Scientist: What surface of the target does the binder cover?

Colleague: A mostly helical face of an HPt domain-containing protein from Neosynechococcus sphagnicola, with a hydrophobic patch, a stretch of small residues and polar edges. The outcomes and structures we discuss are computational estimates, and none has been measured.

Scientist: The target is: MQEPSHQNDPPSENPINWEFLHQLSDGDTEFQMELLDVFVTDTQSNLDLIKTAIAAQDCRGVEQSAHRIKGASGSLGITAMQSVAATLEDQARDQQLTDAIELLSRLEWLLQTVEAAGSLAS

The starting nanobody, numbered sequentially rather than by an antibody scheme, is: QVQLVESGGGLVQPGGRLRLSCAASGFTFGFAEMQWYRQSPGTERELVAAIDAPGDWTDYGDSVKGRFTISRDNAKTTVYLEMNSLKPEDTATYYCSAWVLFTEYWGRGTQVTVSS

Predicted starting complex, target first:
Amino acid sequence: MQEPSHQNDPPSENPINWEFLHQLSDGDTEFQMELLDVFVTDTQSNLDLIKTAIAAQDCRGVEQSAHRIKGASGSLGITAMQSVAATLEDQARDQQLTDAIELLSRLEWLLQTVEAAGSLAS
Amino acid sequence: QVQLVESGGGLVQPGGRLRLSCAASGFTFGFAEMQWYRQSPGTERELVAAIDAPGDWTDYGDSVKGRFTISRDNAKTTVYLEMNSLKPEDTATYYCSAWVLFTEYWGRGTQVTVSS
Repeated sequence: MQEPSHQNDPPSENPINWEFLHQLSDGDTEFQMELLDVFVTDTQSNLDLIKTAIAAQDCRGVEQSAHRIKGASGSLGITAMQSVAATLEDQARDQQLTDAIELLSRLEWLLQTVEAAGSLAS
Repeated sequence: QVQLVESGGGLVQPGGRLRLSCAASGFTFGFAEMQWYRQSPGTERELVAAIDAPGDWTDYGDSVKGRFTISRDNAKTTVYLEMNSLKPEDTATYYCSAWVLFTEYWGRGTQVTVSS
């Protein structure tokens, strides 16, 4: 099966920094899975808000929801999502939504990868 | 009680240097993405710098890239902003911010004034 057709290939490696999460959780696998489950749910909600905000040309709404994804990603060491969310936030702050659909699609793909990786580790 | 206490602000001449500190308490610092924001009168608050919880990823606002450096010391539960080559345009109140998983917290800010 071929990867998505986006110009920036998604990482082929696991996006989760397990070493960081293990150190942070003192090796508590149950806590790690709870954190990832909450992250997936929270981020999906923010992605849905971004989708709605793009359709409404609501740059402030895109900026605010991207900011939340960036923060949660950075707190959990999920660098790929943090980087894409930071780009989307910056562009929305500058009232530039030209790339917003592409960045949203990249975040959606990355979130699916995080969810899959979390499920395999449990 | 989450607390973020900024210090190190002040008056400095153009081309000068300052180092801001943000002492954090009341949460697990290792879960925190730390950020510096600034706000000038009549403007919206803007990102200056960010550092992720592992300390491996940083981001900077375009206007400060190459001049400012964010770093963290987890043993001291403190984040720093080293500001070099300061310009009058850097005059603002600087705020420390922390994302602790899913909640964002803010400090009270410290004033930086760049003026001759």

What does F31G+W99E do?

Colleague: It gives a predicted loss. In CDR1, glycine gives up packing on target L24 and F31 and a backbone hydrogen bond to S75. In CDR3, glutamate trades tryptophan's contacts with target H67, R68 and G71 for a salt bridge to R68, and the pose shifts.

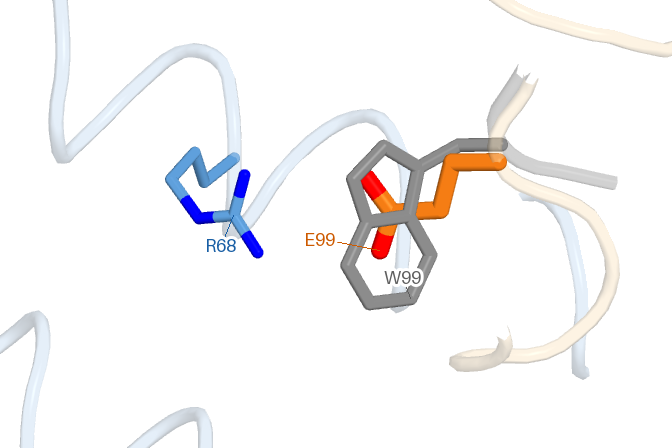
W99E near target R68, poses overlaid, with the old side chain gray, the new orange and the target blue. Each close-up shows one of several predicted models, with close polar atoms joined by dashes; some don't hold up in repeat predictions, and the text doesn't count them.

Scientist: And F31L+E33L?

Colleague: It scores level with the template, still the starting design. Leucine 31 keeps target L24 and the S75 bond, so a ring seems dispensable there. Leucine 33, also in CDR1, exchanges target G74 and a hydrogen bond to Q82 for packing on K70 and G71.

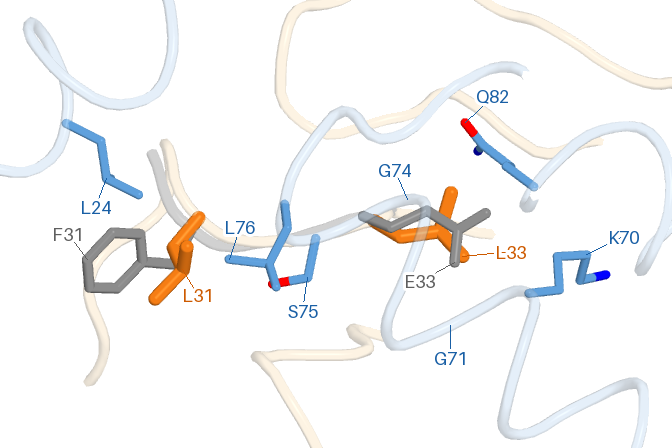
F31L+E33L amid target L24, K70, G71, S75 and Q82.

Scientist: What about A53E+W57K in CDR2?

Colleague: That underperforms in silico. Alanine touches target F20 and S75 and bonds backbone to backbone with G74, while tryptophan lies across T79, Q82, S83 and A86. Neither charged replacement holds a steady contact.

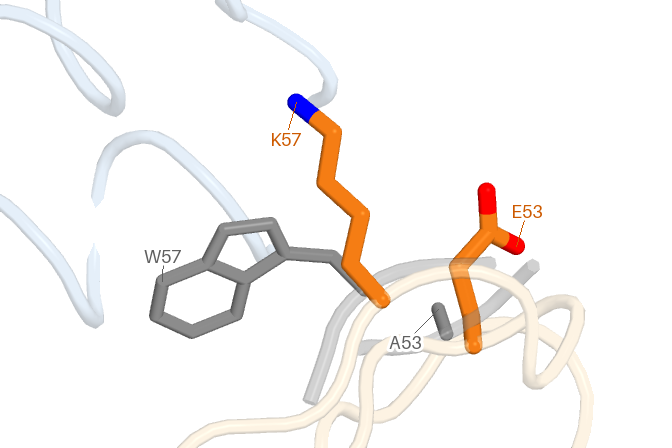
A53E+W57K, with the poses overlaid.

Scientist: How does E33D+D56N fare?

Colleague: It scores far below the template, with no reliable pose. Aspartate may be too short to reach target Q82, but CDR2's D56, which only grazes target N17, changes too.

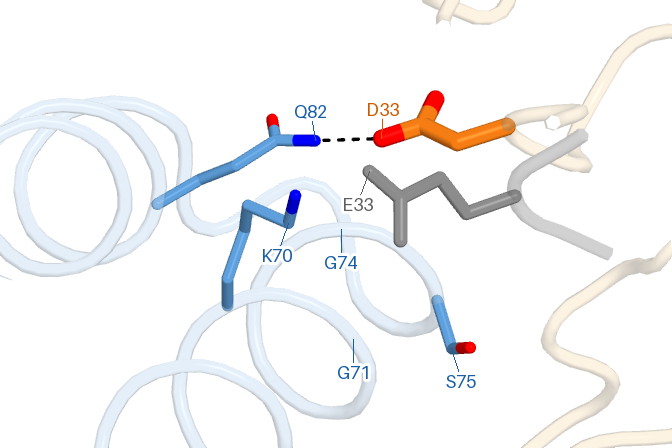
E33D near target K70, G74 and Q82.

Scientist: Take F31T+F102I.

Colleague: The pair is computed to be unfavorable. Threonine finds no lasting contact. CDR3's phenylalanine spans target V38, F39, D42 and A72, whereas isoleucine reaches only V38. Both seem too small for these surfaces.

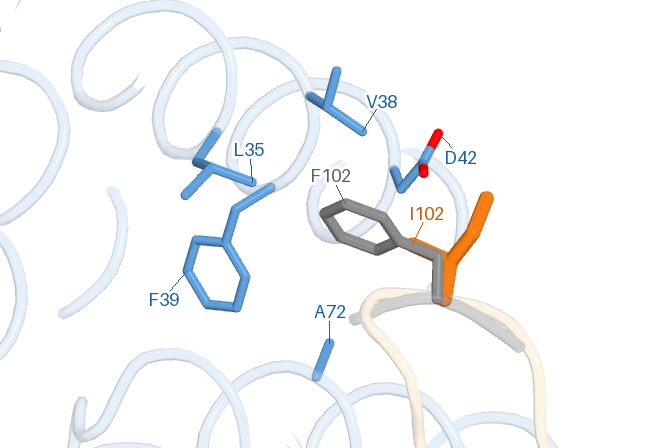
F102I beside target V38, F39, D42 and A72.

Scientist: What happens with L101G+F102H?

Colleague: A large predicted loss, and the pose becomes uncertain. In the template, CDR3's L101 rests on target L35 and L76. Removing its side chain while making the neighboring ring polar probably costs much hydrophobic burial.

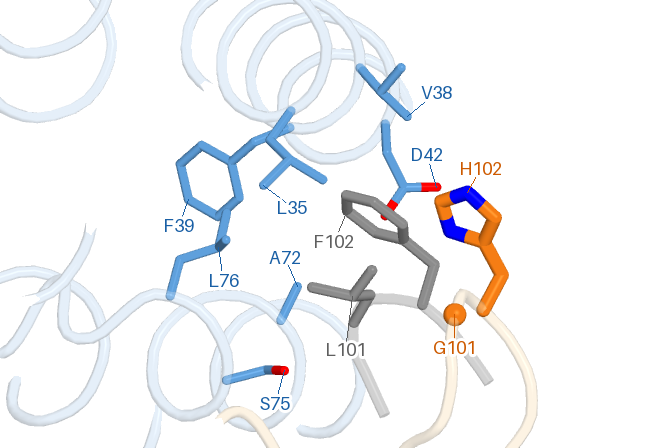
L101G+F102H overlaid on the earlier pose, near target L35, F39 and L76.

Scientist: And W57F+E104D?

Colleague: It is predicted to diminish binding sharply, leaving no trustworthy pose. The smaller ring may cover less of the target's Q82 helix, and aspartate may miss the hydrogen bond that CDR3's E104 makes to target H67.

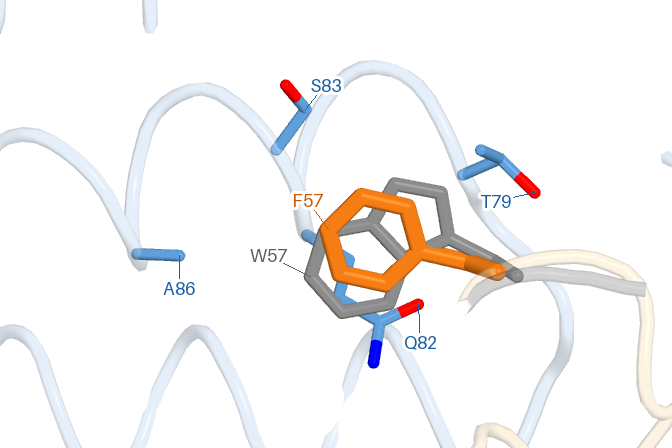
W57F against target T79, Q82, S83 and A86.

Scientist: What of P54I+D59S in CDR2?

Colleague: It underperforms badly in silico, without a dependable pose. Serine removes a negative charge near target D90, which ought to help. I therefore suspect the loss of proline, which stiffens the loop and sits on target F20 and G77.

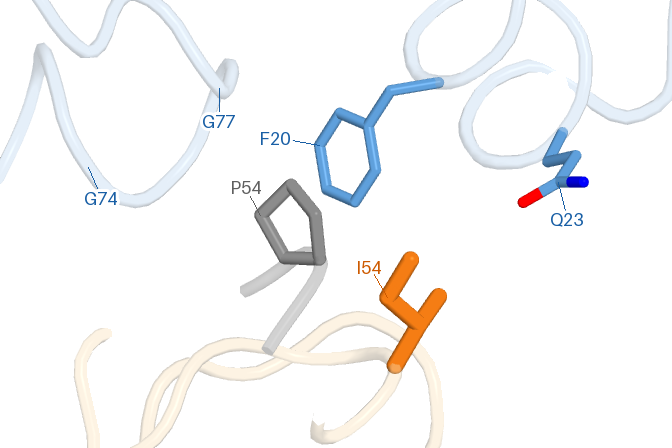
P54I near target F20 and G77.

Scientist: How about F31Y+D56E?

Colleague: It is computed to be highly unfavorable, and placement is unreliable. Tyrosine's hydroxyl may suit the greasy patch around target L24 poorly, though the longer acid at 56 could also matter.

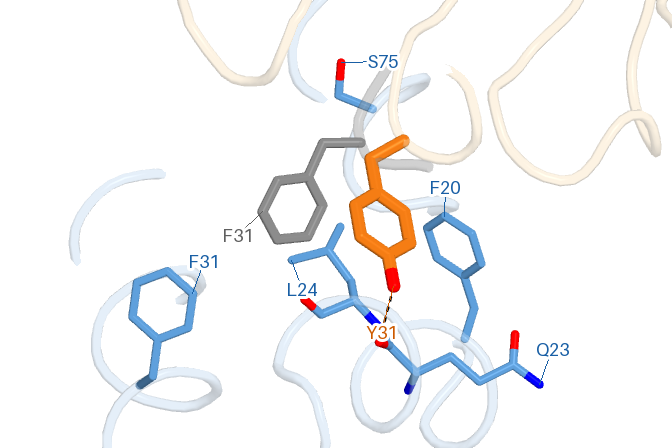
F31Y near target F20, L24 and F31.

Scientist: What does F31L+W99S give?

Colleague: A predicted gain, so it becomes the template. Leucine packs on target L24 and L35 and keeps the S75 bond. Serine touches only target G71, and binder F102 picks up target T43 and R68 while leaving V38. Removing tryptophan's bulk may let CDR3 resettle, but neither edit appears alone.

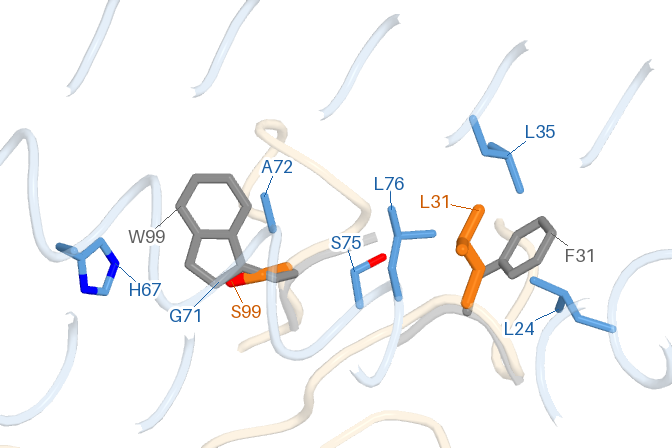
F31L+W99S with target L24, L35, H67, G71 and S75.

Scientist: And T28R+A53P?

Colleague: That scores far below the new template, with no credible pose. CDR1's T28 merely brushes target L24. Proline lacks a backbone NH and restricts the loop, so it may disrupt the pairing with target G74.

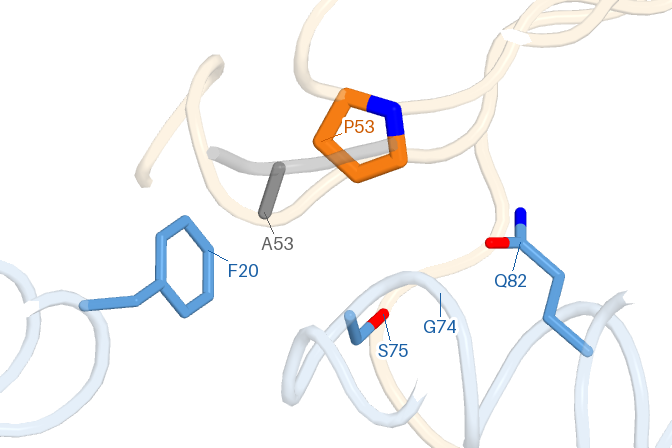
A53P beside target F20, G74 and S75.

Scientist: What about A53G+F102W?

Colleague: A steep predicted loss. Tryptophan packs on target L35, V38, F39, A72 and L76 and hydrogen-bonds to D42, but the pose changes and glycine loses alanine's contacts. One well-packed residue need not mean a better interface.

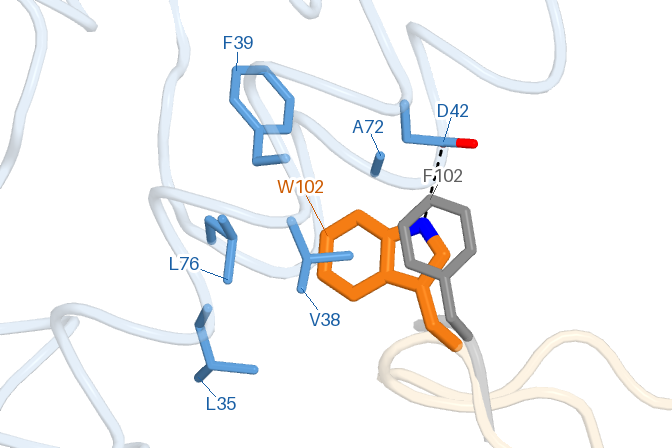
F102W near target L35, F39, D42 and L76, with the poses overlaid.

Scientist: How does E33V+D52N do?

Colleague: It outperforms the template in silico and replaces it. Both positions still touch target G74, and the hydrogen bond to Q82 passes from glutamate to CDR2's new asparagine. Binder W57 and S99 gain hydrogen bonds to target S83 and S75, respectively. Shedding two charges may make burial easier.

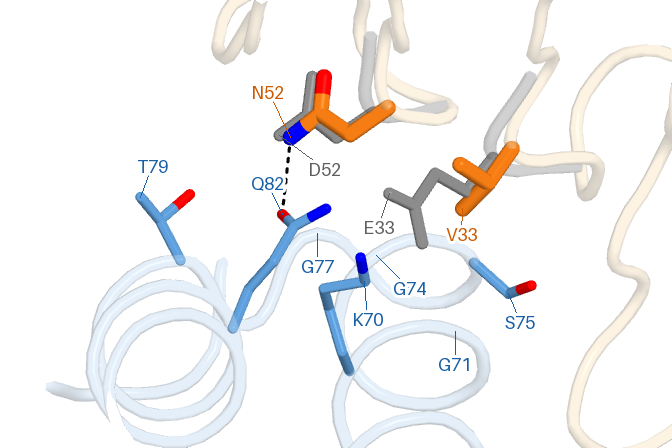
E33V+D52N around target G74, S75 and Q82.

Scientist: And G30P in CDR1?

Colleague: The prediction is essentially unchanged, so the template stays. Either residue only skims target F20 and L24.

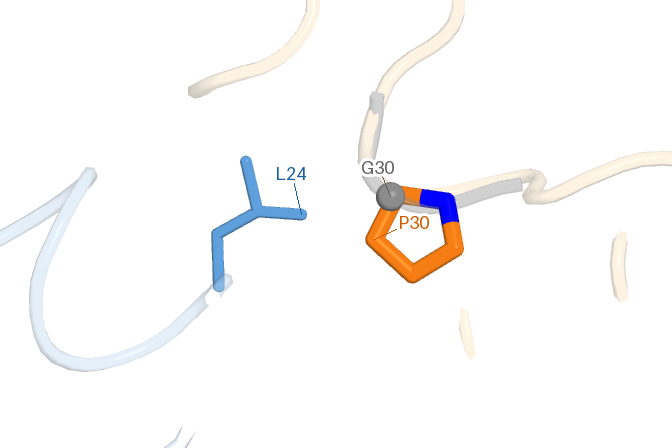
G30P near target L24.

Scientist: What comes of P54A+W57F?

Colleague: It is predicted to diminish binding greatly. Alanine keeps target F20 but loses G77. Phenylalanine loses target A86 and, lacking tryptophan's ring NH, the hydrogen bond to S83.

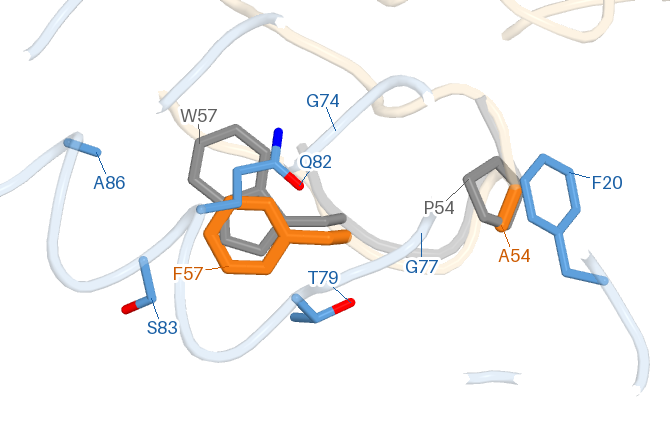
P54A+W57F with target F20, G77, S83 and A86.

Scientist: What about V33M?

Colleague: It is predicted to boost binding, and is carried forward. Methionine keeps target G74 and reaches K70, plausibly because its flexible, nonpolar chain can lie along lysine's hydrocarbon stem. Binder N52, S99 and L101 also add packing, on target Q82, G71 and V38, respectively.

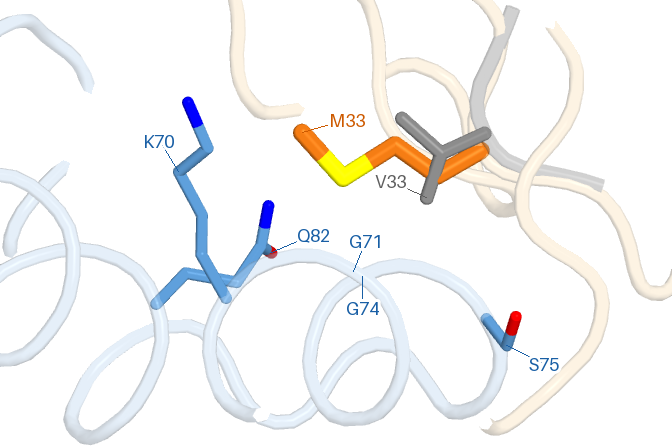
V33M beside target K70 and G74.

Scientist: And Q35L in CDR1?

Colleague: It scores about even, and is not kept. Glutamine hardly reaches target H67, and leucine makes no persistent contact.

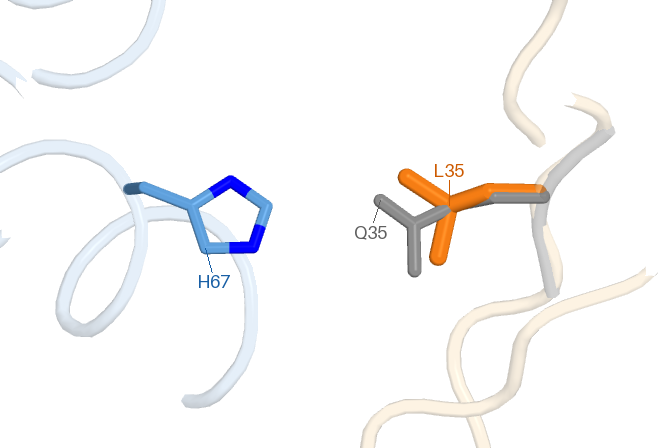
Q35L near target H67.

Scientist: How does P54R+W57F fare?

Colleague: It falls far below the template in silico. Arginine retains target F20 and G77, but phenylalanine again loses A86 and the S83 bond. Binder L31, A53 and L101 also shed some packing, despite a new hydrogen bond from binder Q35 to target K70.

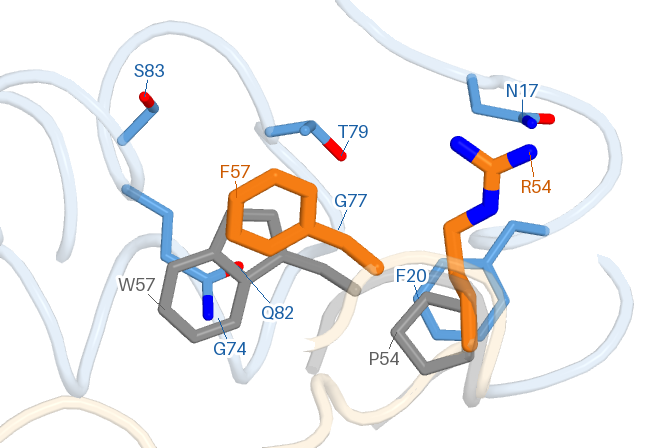
P54R+W57F with target F20, G77, Q82 and S83.

Scientist: Which design comes out best overall?

Colleague: The one carrying F31L+E33M+D52N+W99S. It scores far above the start, with a confidently predicted interface: QVQLVESGGGLVQPGGRLRLSCAASGFTFGLAMMQWYRQSPGTERELVAAINAPGDWTDYGDSVKGRFTISRDNAKTTVYLEMNSLKPEDTATYYCSASVLFTEYWGRGTQVTVSS

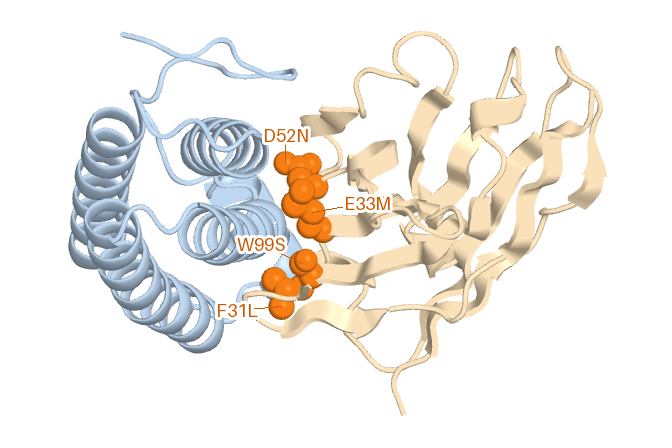
The final complex, with the target pale blue, the binder pale orange and side chains differing from the start as orange spheres.

Scientist: So what does this target want from a binder?

Colleague: The predictions favor hydrophobic side chains on its nonpolar patch: binder L31 on target L24 and L35, L101 on V38 and L76, and F102 on F39 and A72. Over the target's small G71, G74 and S75, they favor a close, uncharged fit with backbone hydrogen bonds, using methionine at binder position 33, alanine at 53 and serine at 99. Binder P54 covers target F20 and G77, while N52, W57 and E104 hydrogen-bond to target Q82, S83 and H67, respectively.

They disfavor small or polar residues at binder position 31, shrinking L101, and replacing A53, P54, W57 or F102. Those edits all come in pairs, so individual blame remains an inference, although every variant with W57F is a large predicted loss. Binder positions 30 and 35, at the rim, make little predicted difference with the edits tried.